The target is an RNA-binding S4 domain-containing protein from Hyphomicrobiales.

Target sequence: MAASARAKRPTPIRLSPSSPRSSNSLKTPSSASALRDPLDSQRVDKWLWHARVVRTRSAATALAAAGYVRVNGTRVAAGQAVRRGDVVTVALDRSVRVMAVQDFSERRGDSTRARGLYRAVRA

Starting minibinder sequence: SWKEYIRELKRMKREFKDDDEEGREFVKKIDKFIEKIERNEDEEDEKMQNRLAKEMWNIWNLADKIKEERRRRRQ

The two are predicted to dock like this:
Amino acid sequence: MAASARAKRPTPIRLSPSSPRSSNSLKTPSSASALRDPLDSQRVDKWLWHARVVRTRSAATALAAAGYVRVNGTRVAAGQAVRRGDVVTVALDRSVRVMAVQDFSERRGDSTRARGLYRAVRA
Amino acid sequence: SWKEYIRELKRMKREFKDDDEEGREFVKKIDKFIEKIERNEDEEDEKMQNRLAKEMWNIWNLADKIKEERRRRRQ
């Protein structure tokens, strides 16, 4: 029961149902070159997982669903797309992280790649 | 940058102007926070930066609660 949800993204083969109109057009399911195409946006839950802000994709989804993720000051759902220059703020157990989105990756990379996805926002 | 947050906080003050007692108290809280940010604008201390971020987070949450209460009152 729970095992099937954990190893596999819920609907990886379909485009998200009518998510925000601005960002889904870059997804080309027929192209193996998706790894080479530059992304212009990404779901915030996936981005948080790729940025290694959370350990698992499902933790990112739960965090957003619980109201602990804001984009440009507004609470957002897990499927909200973020773009370069957006400011993502996440409330964690002992800290609040404020990150300007710099880049996206097709895969979750190592720590060095993850740090390149954002710039920490500070005074 | 924190300049963007100060701009947003000032916009919140106008949105939550002294419409009622709750709004007035919220505006006072915003004023105090702007002062704290300006006083610590060049602070490099990671602990202080995290405290400021937590306070901003709490400000956003309170703004949302007040907006929801006002919306419900108009229904």
């Amino acid at each position: 029961m729970a095992a099937s949800a954990r190893a596999k993204r819920p609907t990886p083969i379909r485009l998200s149902p009518s998510s925000p109109r601005s960002s889904n057009s870059l997804k080309t399911p027929s192209s193996a070159s998706a790894l080479r195409d530059p992304l212009d946006s990404q779901r915030v839950d996936k981005w948080l997982w790729h940025a290694r802000v959370v350990r698992t994709r499902s933790a990112a989804t739960a965090l957003a669903a619980a109201g602990y993720v804001r984009v440009n000051g507004t609470r957002v759902a897990a499927g909200q797309a973020v773009r370069r220059g957006d400011v993502v703020t996440v409330a964690l157990d002992r800290s609040v992280r404020v990150m300007a989105v710099q880049d996206f990756s097709e895969r979750r990379g190592d720590s060095t790649r993850a740090r390149g996805l954002y710039r920490a926002v500070r005074a | 940058s924190w300049k963007e947050y100060i701009r947003e906080l000032k916009r919140m003050k106008r949105e939550f102007k002294d419409d009622d007692e709750e709004g007035r108290e919220f505006v006072k809280k915003i004023d105090k926070f702007i002062e704290k940010i300006e006083r610590n604008e060049d602070e490099e201390d990671e602990k202080m930066q995290n405290r400021l971020a937590k306070e901003m987070w709490n400000i956003w949450n309170l703004a949302d609660k007040i907006k929801e209460e006002r919306r419900r009152r108009r229904q």

All structures and outcomes here are computed rather than measured, so each effect on binding is a prediction.

## Variant 1

The starting design is the first template, meaning the best design so far, and receives p.Glu41Asp, p.Ala53Leu and p.Trp60Pro. Loop residue Glu41 grazes target Ala123; in helix 3, Ala53 rests on target Val96 and Trp60 covers target Arg70, Gly73 and Thr89. In this variant, predicted recognition of the target is far poorer. No reliable pose emerges. Proline may disrupt the helix and leucine may crowd the interface, but neither is tested alone.

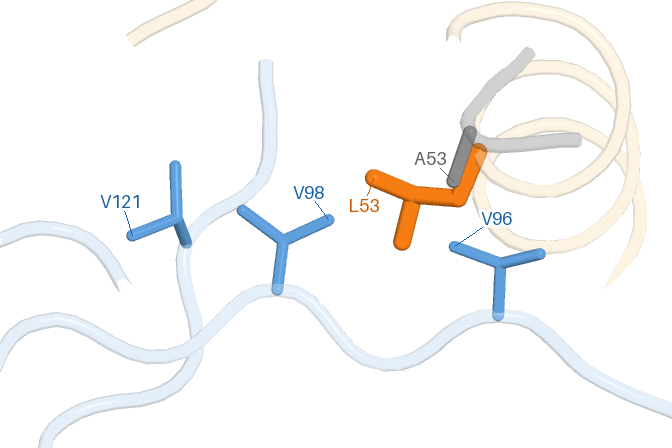
Binder p.Ala53Leu overlaid on the template pose near target Val96, Val98 and Val121, with the old side chain gray, the new orange and target residues blue. Each close-up shows one of several predicted models, with close polar atoms joined by dashes; the description keeps to bonds found in a majority of the models.

## Variant 2

Helix 3 receives p.Gln49Arg and p.Lys54Leu. Gln49 contacts target Arg122 and hydrogen-bonds to the Ala123 backbone; Lys54 contacts target Ser95 and Val96 and bonds to the Arg94 backbone. The predicted effect is that binding gets much weaker. The binder cannot be placed with confidence, possibly because its new arginine repels target Arg122.

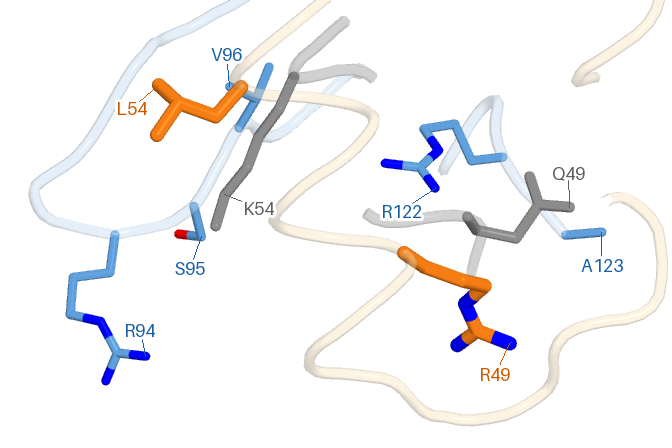
Binder p.Gln49Arg and p.Lys54Leu with target Arg94, Ser95, Val96, Arg122 and Ala123.

## Variant 3

The substitution p.Glu4Asp shortens a helix 1 residue that has no consistent target contact. It is predicted to favor complex formation, and the variant becomes the template. Asp4 forms a salt bridge with target Arg119, perhaps because the shorter side chain positions its charge better. Binder Trp2 and Asn40 gain hydrogen bonds to the target backbone at Arg122 and Ala123, respectively. Binder Tyr5 reaches target Val121, while Lys54 leaves target Ser95.

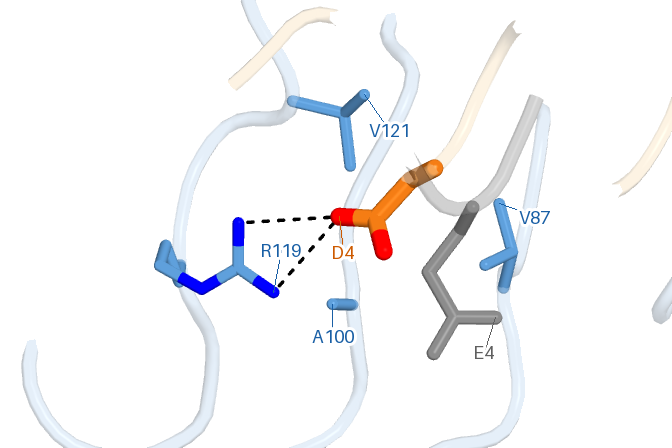
Binder p.Glu4Asp, superposed, with target Val87, Ala100, Arg119 and Val121.

## Variant 4

Here p.Glu15Asp accompanies p.Trp60Gln. Glu15 in helix 1 has no lasting target contact, whereas Trp60 lies against target Arg70, Gly73 and Thr89. For the binder carrying both, predicted association is strongly disfavored relative to the template. No dependable complex appears, so contacts cannot show whether one substitution or the combination is responsible.

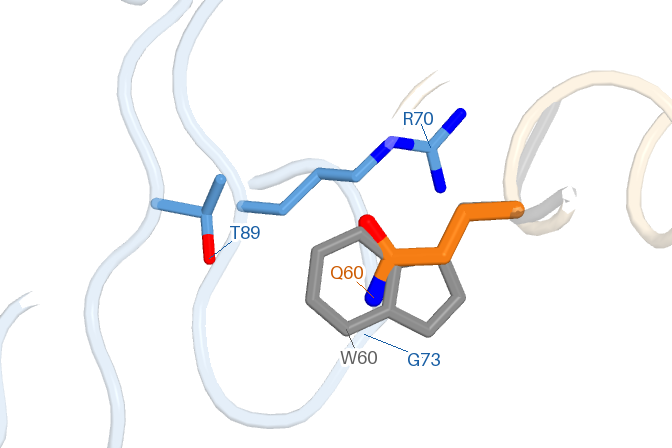
Binder p.Trp60Gln overlaid on the template pose near target Arg70, Gly73 and Thr89.

## Variant 5

This variant combines p.Glu8Gln, p.Glu43Asp and p.Ala53Lys. Glu8 in helix 1 brushes target Asn72 and Gly73. Loop residue Glu43 contacts target Arg122 and Ala123, with a backbone hydrogen bond to the former, and Ala53 meets target Val96. Against the template, the variant is predicted to bind far more weakly. Its placement is uncertain. A long, charged lysine may fit poorly against the target's valines, though its effect is not isolated.

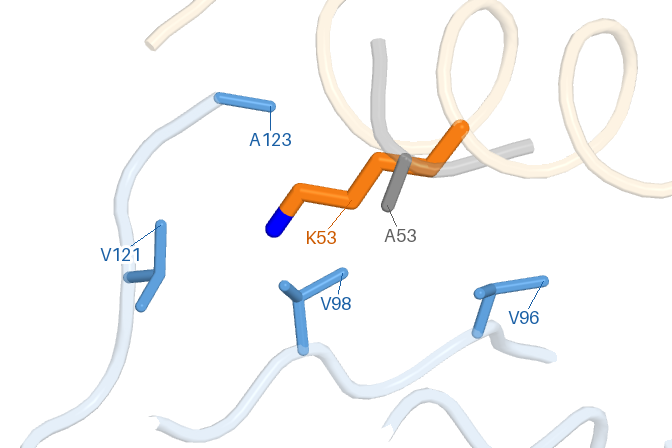
Binder p.Ala53Lys with target Val96, Val98, Val121 and Ala123.

## Variant 6

In helix 3, p.Met56Phe replaces a methionine with no stable target contact. In this variant, modelled recognition of the target is much poorer. No trustworthy pose results. The rigid ring may be hard to accommodate among this template's side chains, but the contacts offer no explanation.

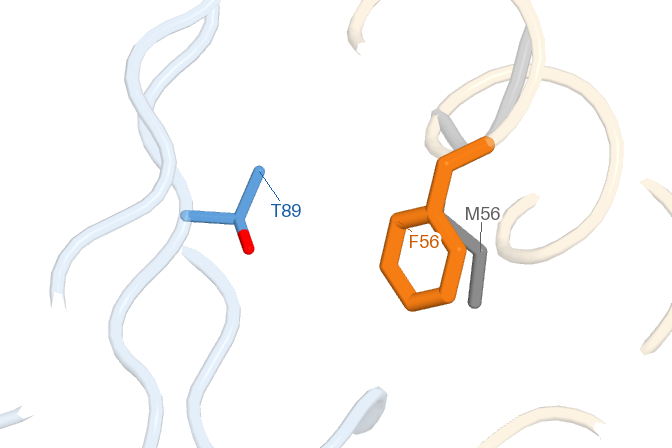
Binder p.Met56Phe overlaid on the template pose near target Thr89.

## Variant 7

The substitutions are p.Ile37Val and p.Trp60Gln. Ile37 in helix 2 touches target Ala123, and Trp60 spans target Arg70, Gly73 and Thr89. The likely effect of the pair is that predicted binding gets much weaker. The pose is unresolved; trimming two contacting side chains may remove more packing than this template can spare.

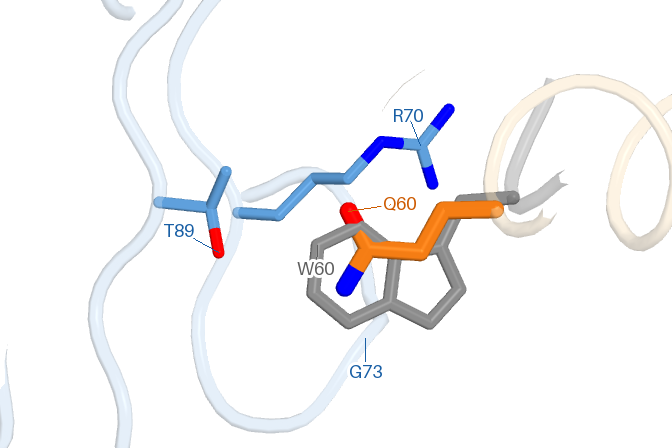
Binder p.Trp60Gln with target Arg70, Gly73 and Thr89.

## Variant 8

The template receives p.Asp42Gly, p.Asn50Gln and p.Trp60Gln. Loop residue Asp42 has no regular target partner. Asn50 in helix 3 touches target Ser95 and hydrogen-bonds to the Val96 backbone, and Trp60 covers target Arg70, Gly73 and Thr89. Together the substitutions are expected to favor complex formation, and all three are carried forward.

Gly42 makes a backbone-to-backbone hydrogen bond with target Ala123, Gln50 keeps the asparagine's contacts, and Gln60 rests on target Arg70 with a backbone hydrogen bond to it. Binder Trp2 replaces Tyr5 against target Val121, and the hydrogen bonds from binder Trp2 and Asn40 disappear. Glycine's flexibility may let the loop meet the target's C-terminus. Since p.Trp60Gln also occurs in two much poorer variants, the accompanying substitutions seem to matter.

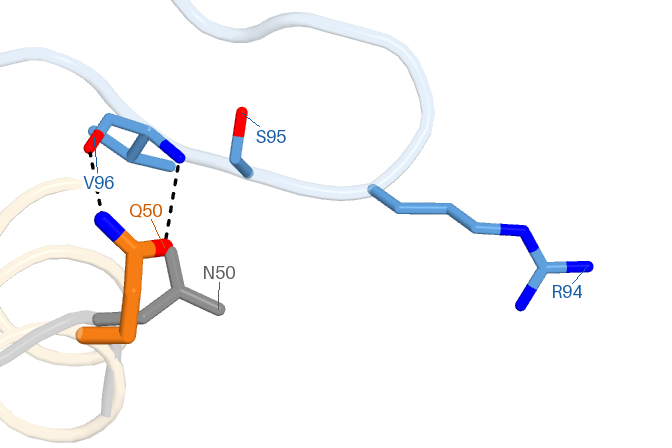
Binder p.Asn50Gln with target Arg94, Ser95 and Val96.

## Variant 9

Helix 3 receives p.Gln60Tyr and p.Asp64Leu. Gln60 engages target Arg70, and Asp64 forms salt bridges with target Arg70 and Arg75. For this binder, computed association is heavily disfavored relative to the template. No convincing pose is found. Leucine cannot pair with the arginines, a plausible cost, although tyrosine may contribute.

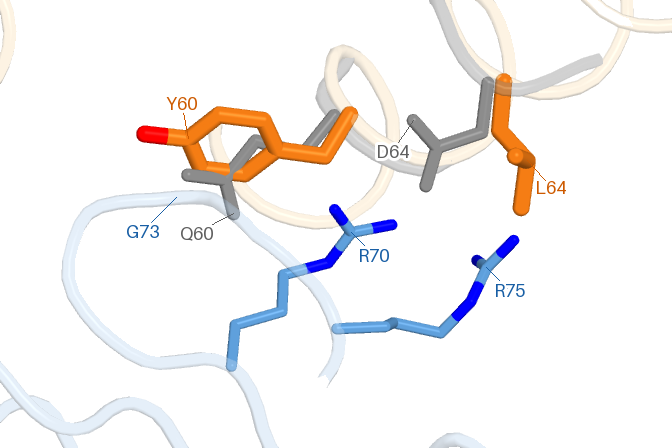
Binder p.Gln60Tyr and p.Asp64Leu overlaid on the template pose near target Arg70, Gly73 and Arg75.

## Variant 10

Here p.Gln49Trp joins p.Gln60Glu. Gln49 contacts target Arg122 and hydrogen-bonds to the Ala123 backbone, while Gln60 sits on target Arg70. Compared with the template, the variant is expected to bind much more weakly. It has no reliable placement. Tryptophan may be too bulky beside the target's C-terminus, and glutamate lacks glutamine's side-chain hydrogen-bond donor; either could matter.

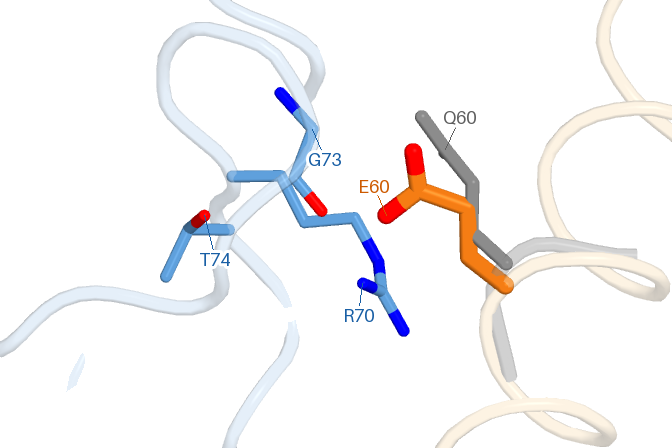
Binder p.Gln60Glu overlaid on the template pose near target Arg70, Gly73 and Thr74.

## Variant 11

This variant pairs p.Glu8Val in helix 1 with p.Met56Phe in helix 3. Neither old residue holds a target contact in the current template. In the variant, predicted recognition of the target is far better, and it becomes the template.

Val8 settles against target Asn72 and Val87, and Phe56 against target Val98. Binder Asp4 and Tyr5 gain contact with target Val121, though Tyr5 leaves target Val87. Binder Trp2 trades its packing against target Val121 and Arg122 for a backbone hydrogen bond with the latter. The new side chains probably extend a nonpolar surface across the target's strands. Because p.Met56Phe alone fares badly on an earlier template, any benefit from it may depend on Val8 or the substitutions from variant 8.

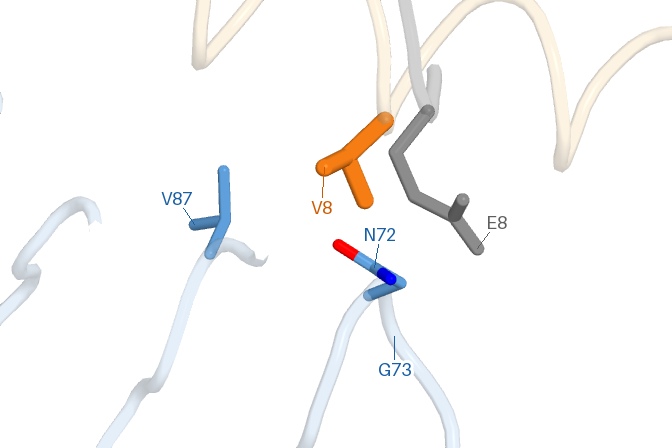
Binder p.Glu8Val, superposed, with target Asn72, Gly73 and Val87.

## Variant 12

Early in helix 1, p.Trp2Tyr changes a residue that touches target Ala123 and shares a backbone hydrogen bond with target Arg122. The expected effect is that binding gets neither appreciably stronger nor weaker, so the template stays. Tyr2 keeps both contacts, suggesting that a smaller aromatic ring suffices where the hydrogen bond uses only main-chain atoms.

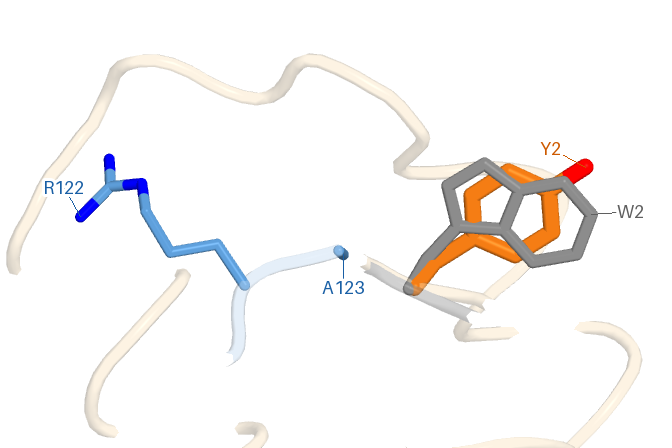
Binder p.Trp2Tyr with target Arg122 and Ala123.

## Variant 13

The substitution p.Ile6Val trims a helix 1 residue with no persistent target contact. It is predicted to leave complex formation essentially unaffected and is not kept. Val6 also stays off the interface, which probably explains the tolerance.

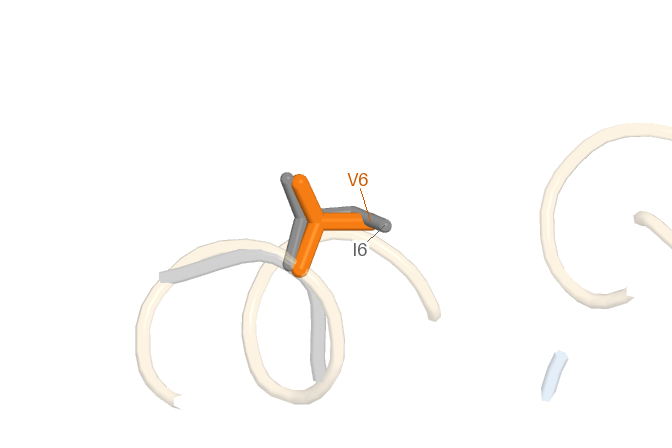
Binder p.Ile6Val, with no target residue near enough to draw.

## Variant 14

Helix 3 receives p.Lys54Ile and p.Asn61Val. Lys54 leans on target Val96, and Asn61 hydrogen-bonds to target Arg70. For the binder carrying both, predicted association is about on par with the template, which is retained. Ile54 still meets target Val96, Val61 only grazes target Arg70, and binder Asp64 loses its salt bridge to target Arg75. The lost polar interactions appear dispensable here.

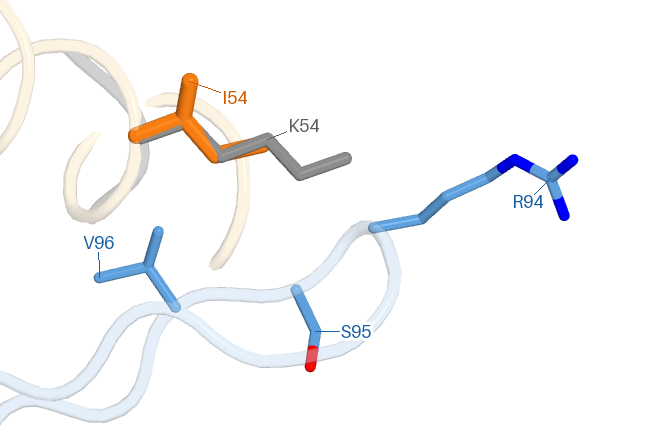
Binder p.Lys54Ile with target Arg94, Ser95 and Val96.

## Variant 15

Now p.Lys54Ile stands alone, replacing the lysine against target Val96. Variant and template are predicted to bind about equally, and Lys54 stays. Isoleucine preserves the contact, suggesting that lysine serves here through its hydrocarbon stem more than its charge.

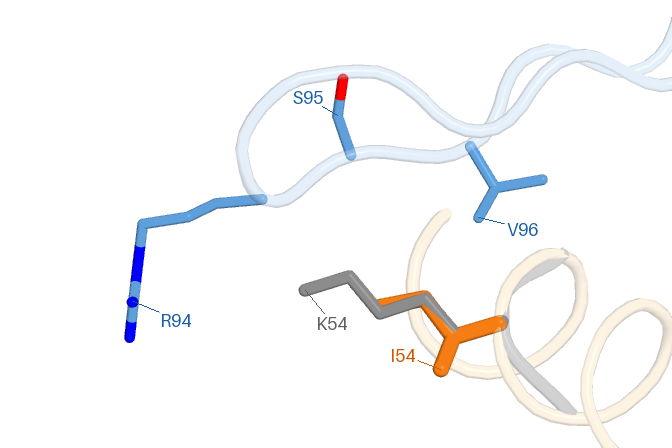
Binder p.Lys54Ile beside target Arg94, Ser95 and Val96.

## Variant 16

In helix 3, p.Trp57Lys replaces a ring that lies against target Tyr68, Arg70, Thr89, Ala91 and Val96. In this variant, computed recognition of the target is far poorer. No credible pose remains. Lysine probably cannot cover this broad patch, and it brings positive charge near target Arg70.

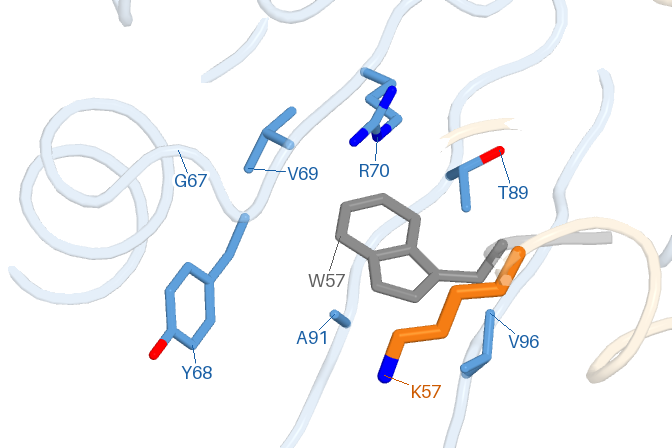
Binder p.Trp57Lys with target residues including Tyr68, Arg70, Thr89, Ala91 and Val96.

## Variant 17

The substitution is p.Gln60Asp. In the current template, Gln60 touches target Arg70 and Gly73 and hydrogen-bonds to the Gly73 backbone. The modelled effect is that binding gets much weaker. The binder's position is uncertain. Although its charge complements arginine, aspartate is shorter, lacks the amide donor and suits helices less well, any of which could explain the loss.

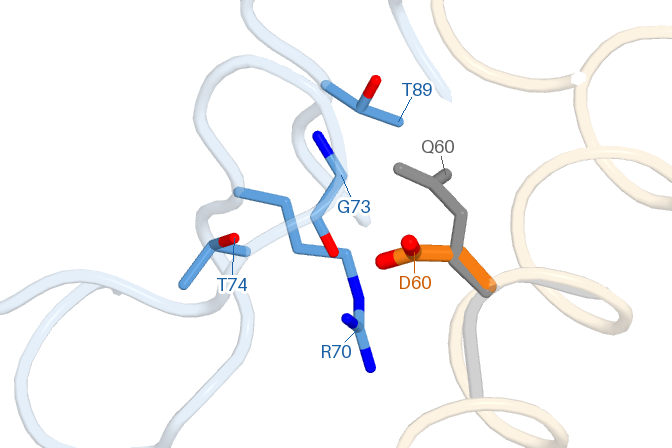
Binder p.Gln60Asp overlaid on the template pose near target Arg70, Gly73, Thr74 and Thr89.

## Variant 18

This variant combines p.Arg7Glu in helix 1 with p.Gln49Arg and p.Gln60Tyr in helix 3. The old residues hydrogen-bond to the target backbone at Gly85, Ala123 and Gly73, respectively. The set is expected to disfavor complex formation by a wide margin. No dependable pose emerges. Disruption of those bonds is a plausible cause, but the individual effects cannot be separated.

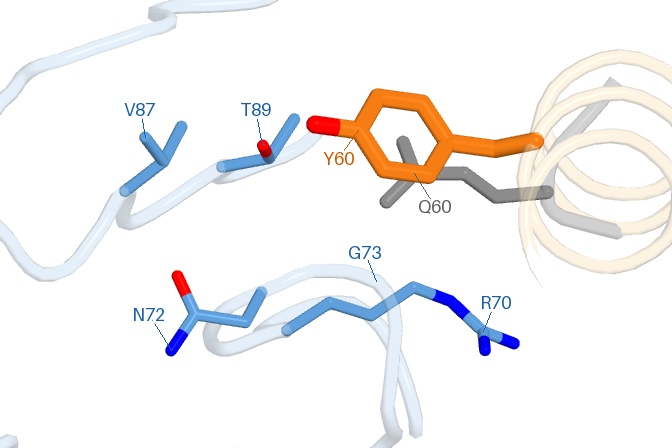
Binder p.Gln60Tyr with target Arg70, Asn72, Gly73, Val87 and Thr89.

## Variant 19

The template receives p.Asp4Val, p.Glu46Phe and p.Lys54Gln. Asp4 contacts target Val87 and Val121 and forms a salt bridge with target Arg119. In helix 3, Glu46 pairs with target Arg122 and Lys54 touches target Val96. Against the template, the variant is predicted to bind far more weakly.

Val4 keeps only target Val87, Phe46 finds no stable partner, and Gln54 scarcely reaches target Val96. Binder Tyr5 and Gln50 lose their packing against target Arg122 and Ser95, respectively. The loss of both salt bridges probably contributes.

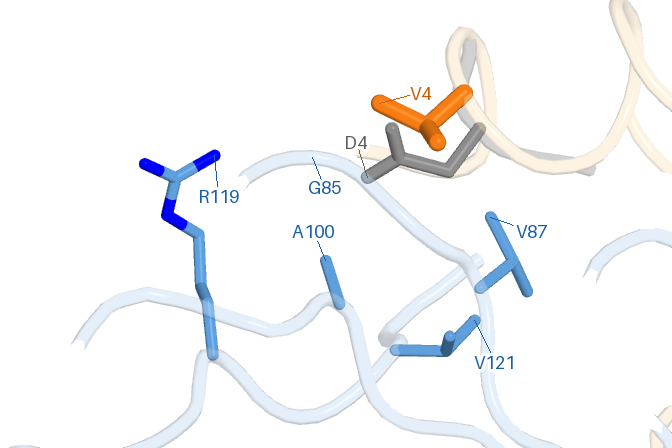
Binder p.Asp4Val with target Gly85, Val87, Ala100, Arg119 and Val121.

## Final design

The best predicted design is variant 11, with modelled binding far better than the start. It carries p.Glu4Asp, p.Glu8Val, p.Asp42Gly, p.Asn50Gln, p.Met56Phe and p.Trp60Gln.

Final sequence: SWKDYIRVLKRMKREFKDDDEEGREFVKKIDKFIEKIERNEGEEDEKMQQRLAKEFWNIQNLADKIKEERRRRRQ

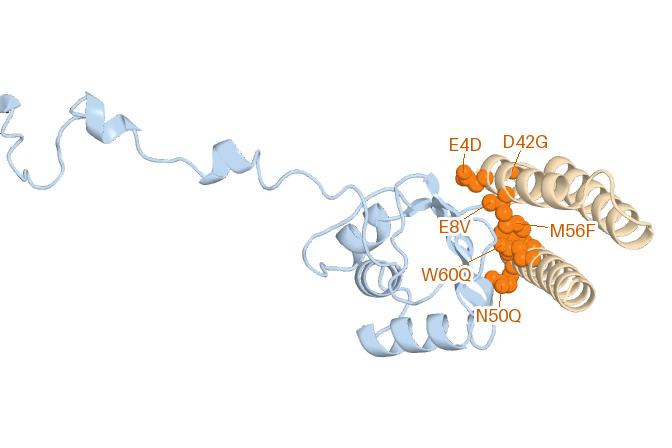
The final complex, with the target pale blue, the binder pale orange and side chains that differ from the start as orange spheres.

## What the target wants

The predictions favor a binder that covers the target's strands with nonpolar side chains from helices 1 and 3: a broad aromatic at Trp57, a small residue at Ala53, and Val8 together with Phe56 against target Val87 and Val98. Around this patch, they favor acidic residues facing target arginines, with binder Asp4 at Arg119, Glu46 at Arg122 and Asp64 at Arg70. Of these, only Asp4 is tested alone. They also favor hydrogen bonds to the target backbone from the neutral amides of binder Gln49, Gln50 and Gln60, and from a flexible loop at Gly42.

Binder positions 2, 6, 54 and 61 tolerate some change. The predictions argue against lysine at 57, aspartate at 60 despite the nearby arginine, and Phe56 without its accompanying substitutions. With less certainty, because the substitutions come in combinations, they discourage proline, glutamate or tyrosine at 60, larger side chains at 49 and 53, and nonpolar replacements for the acidic residues that pair with the target's arginines.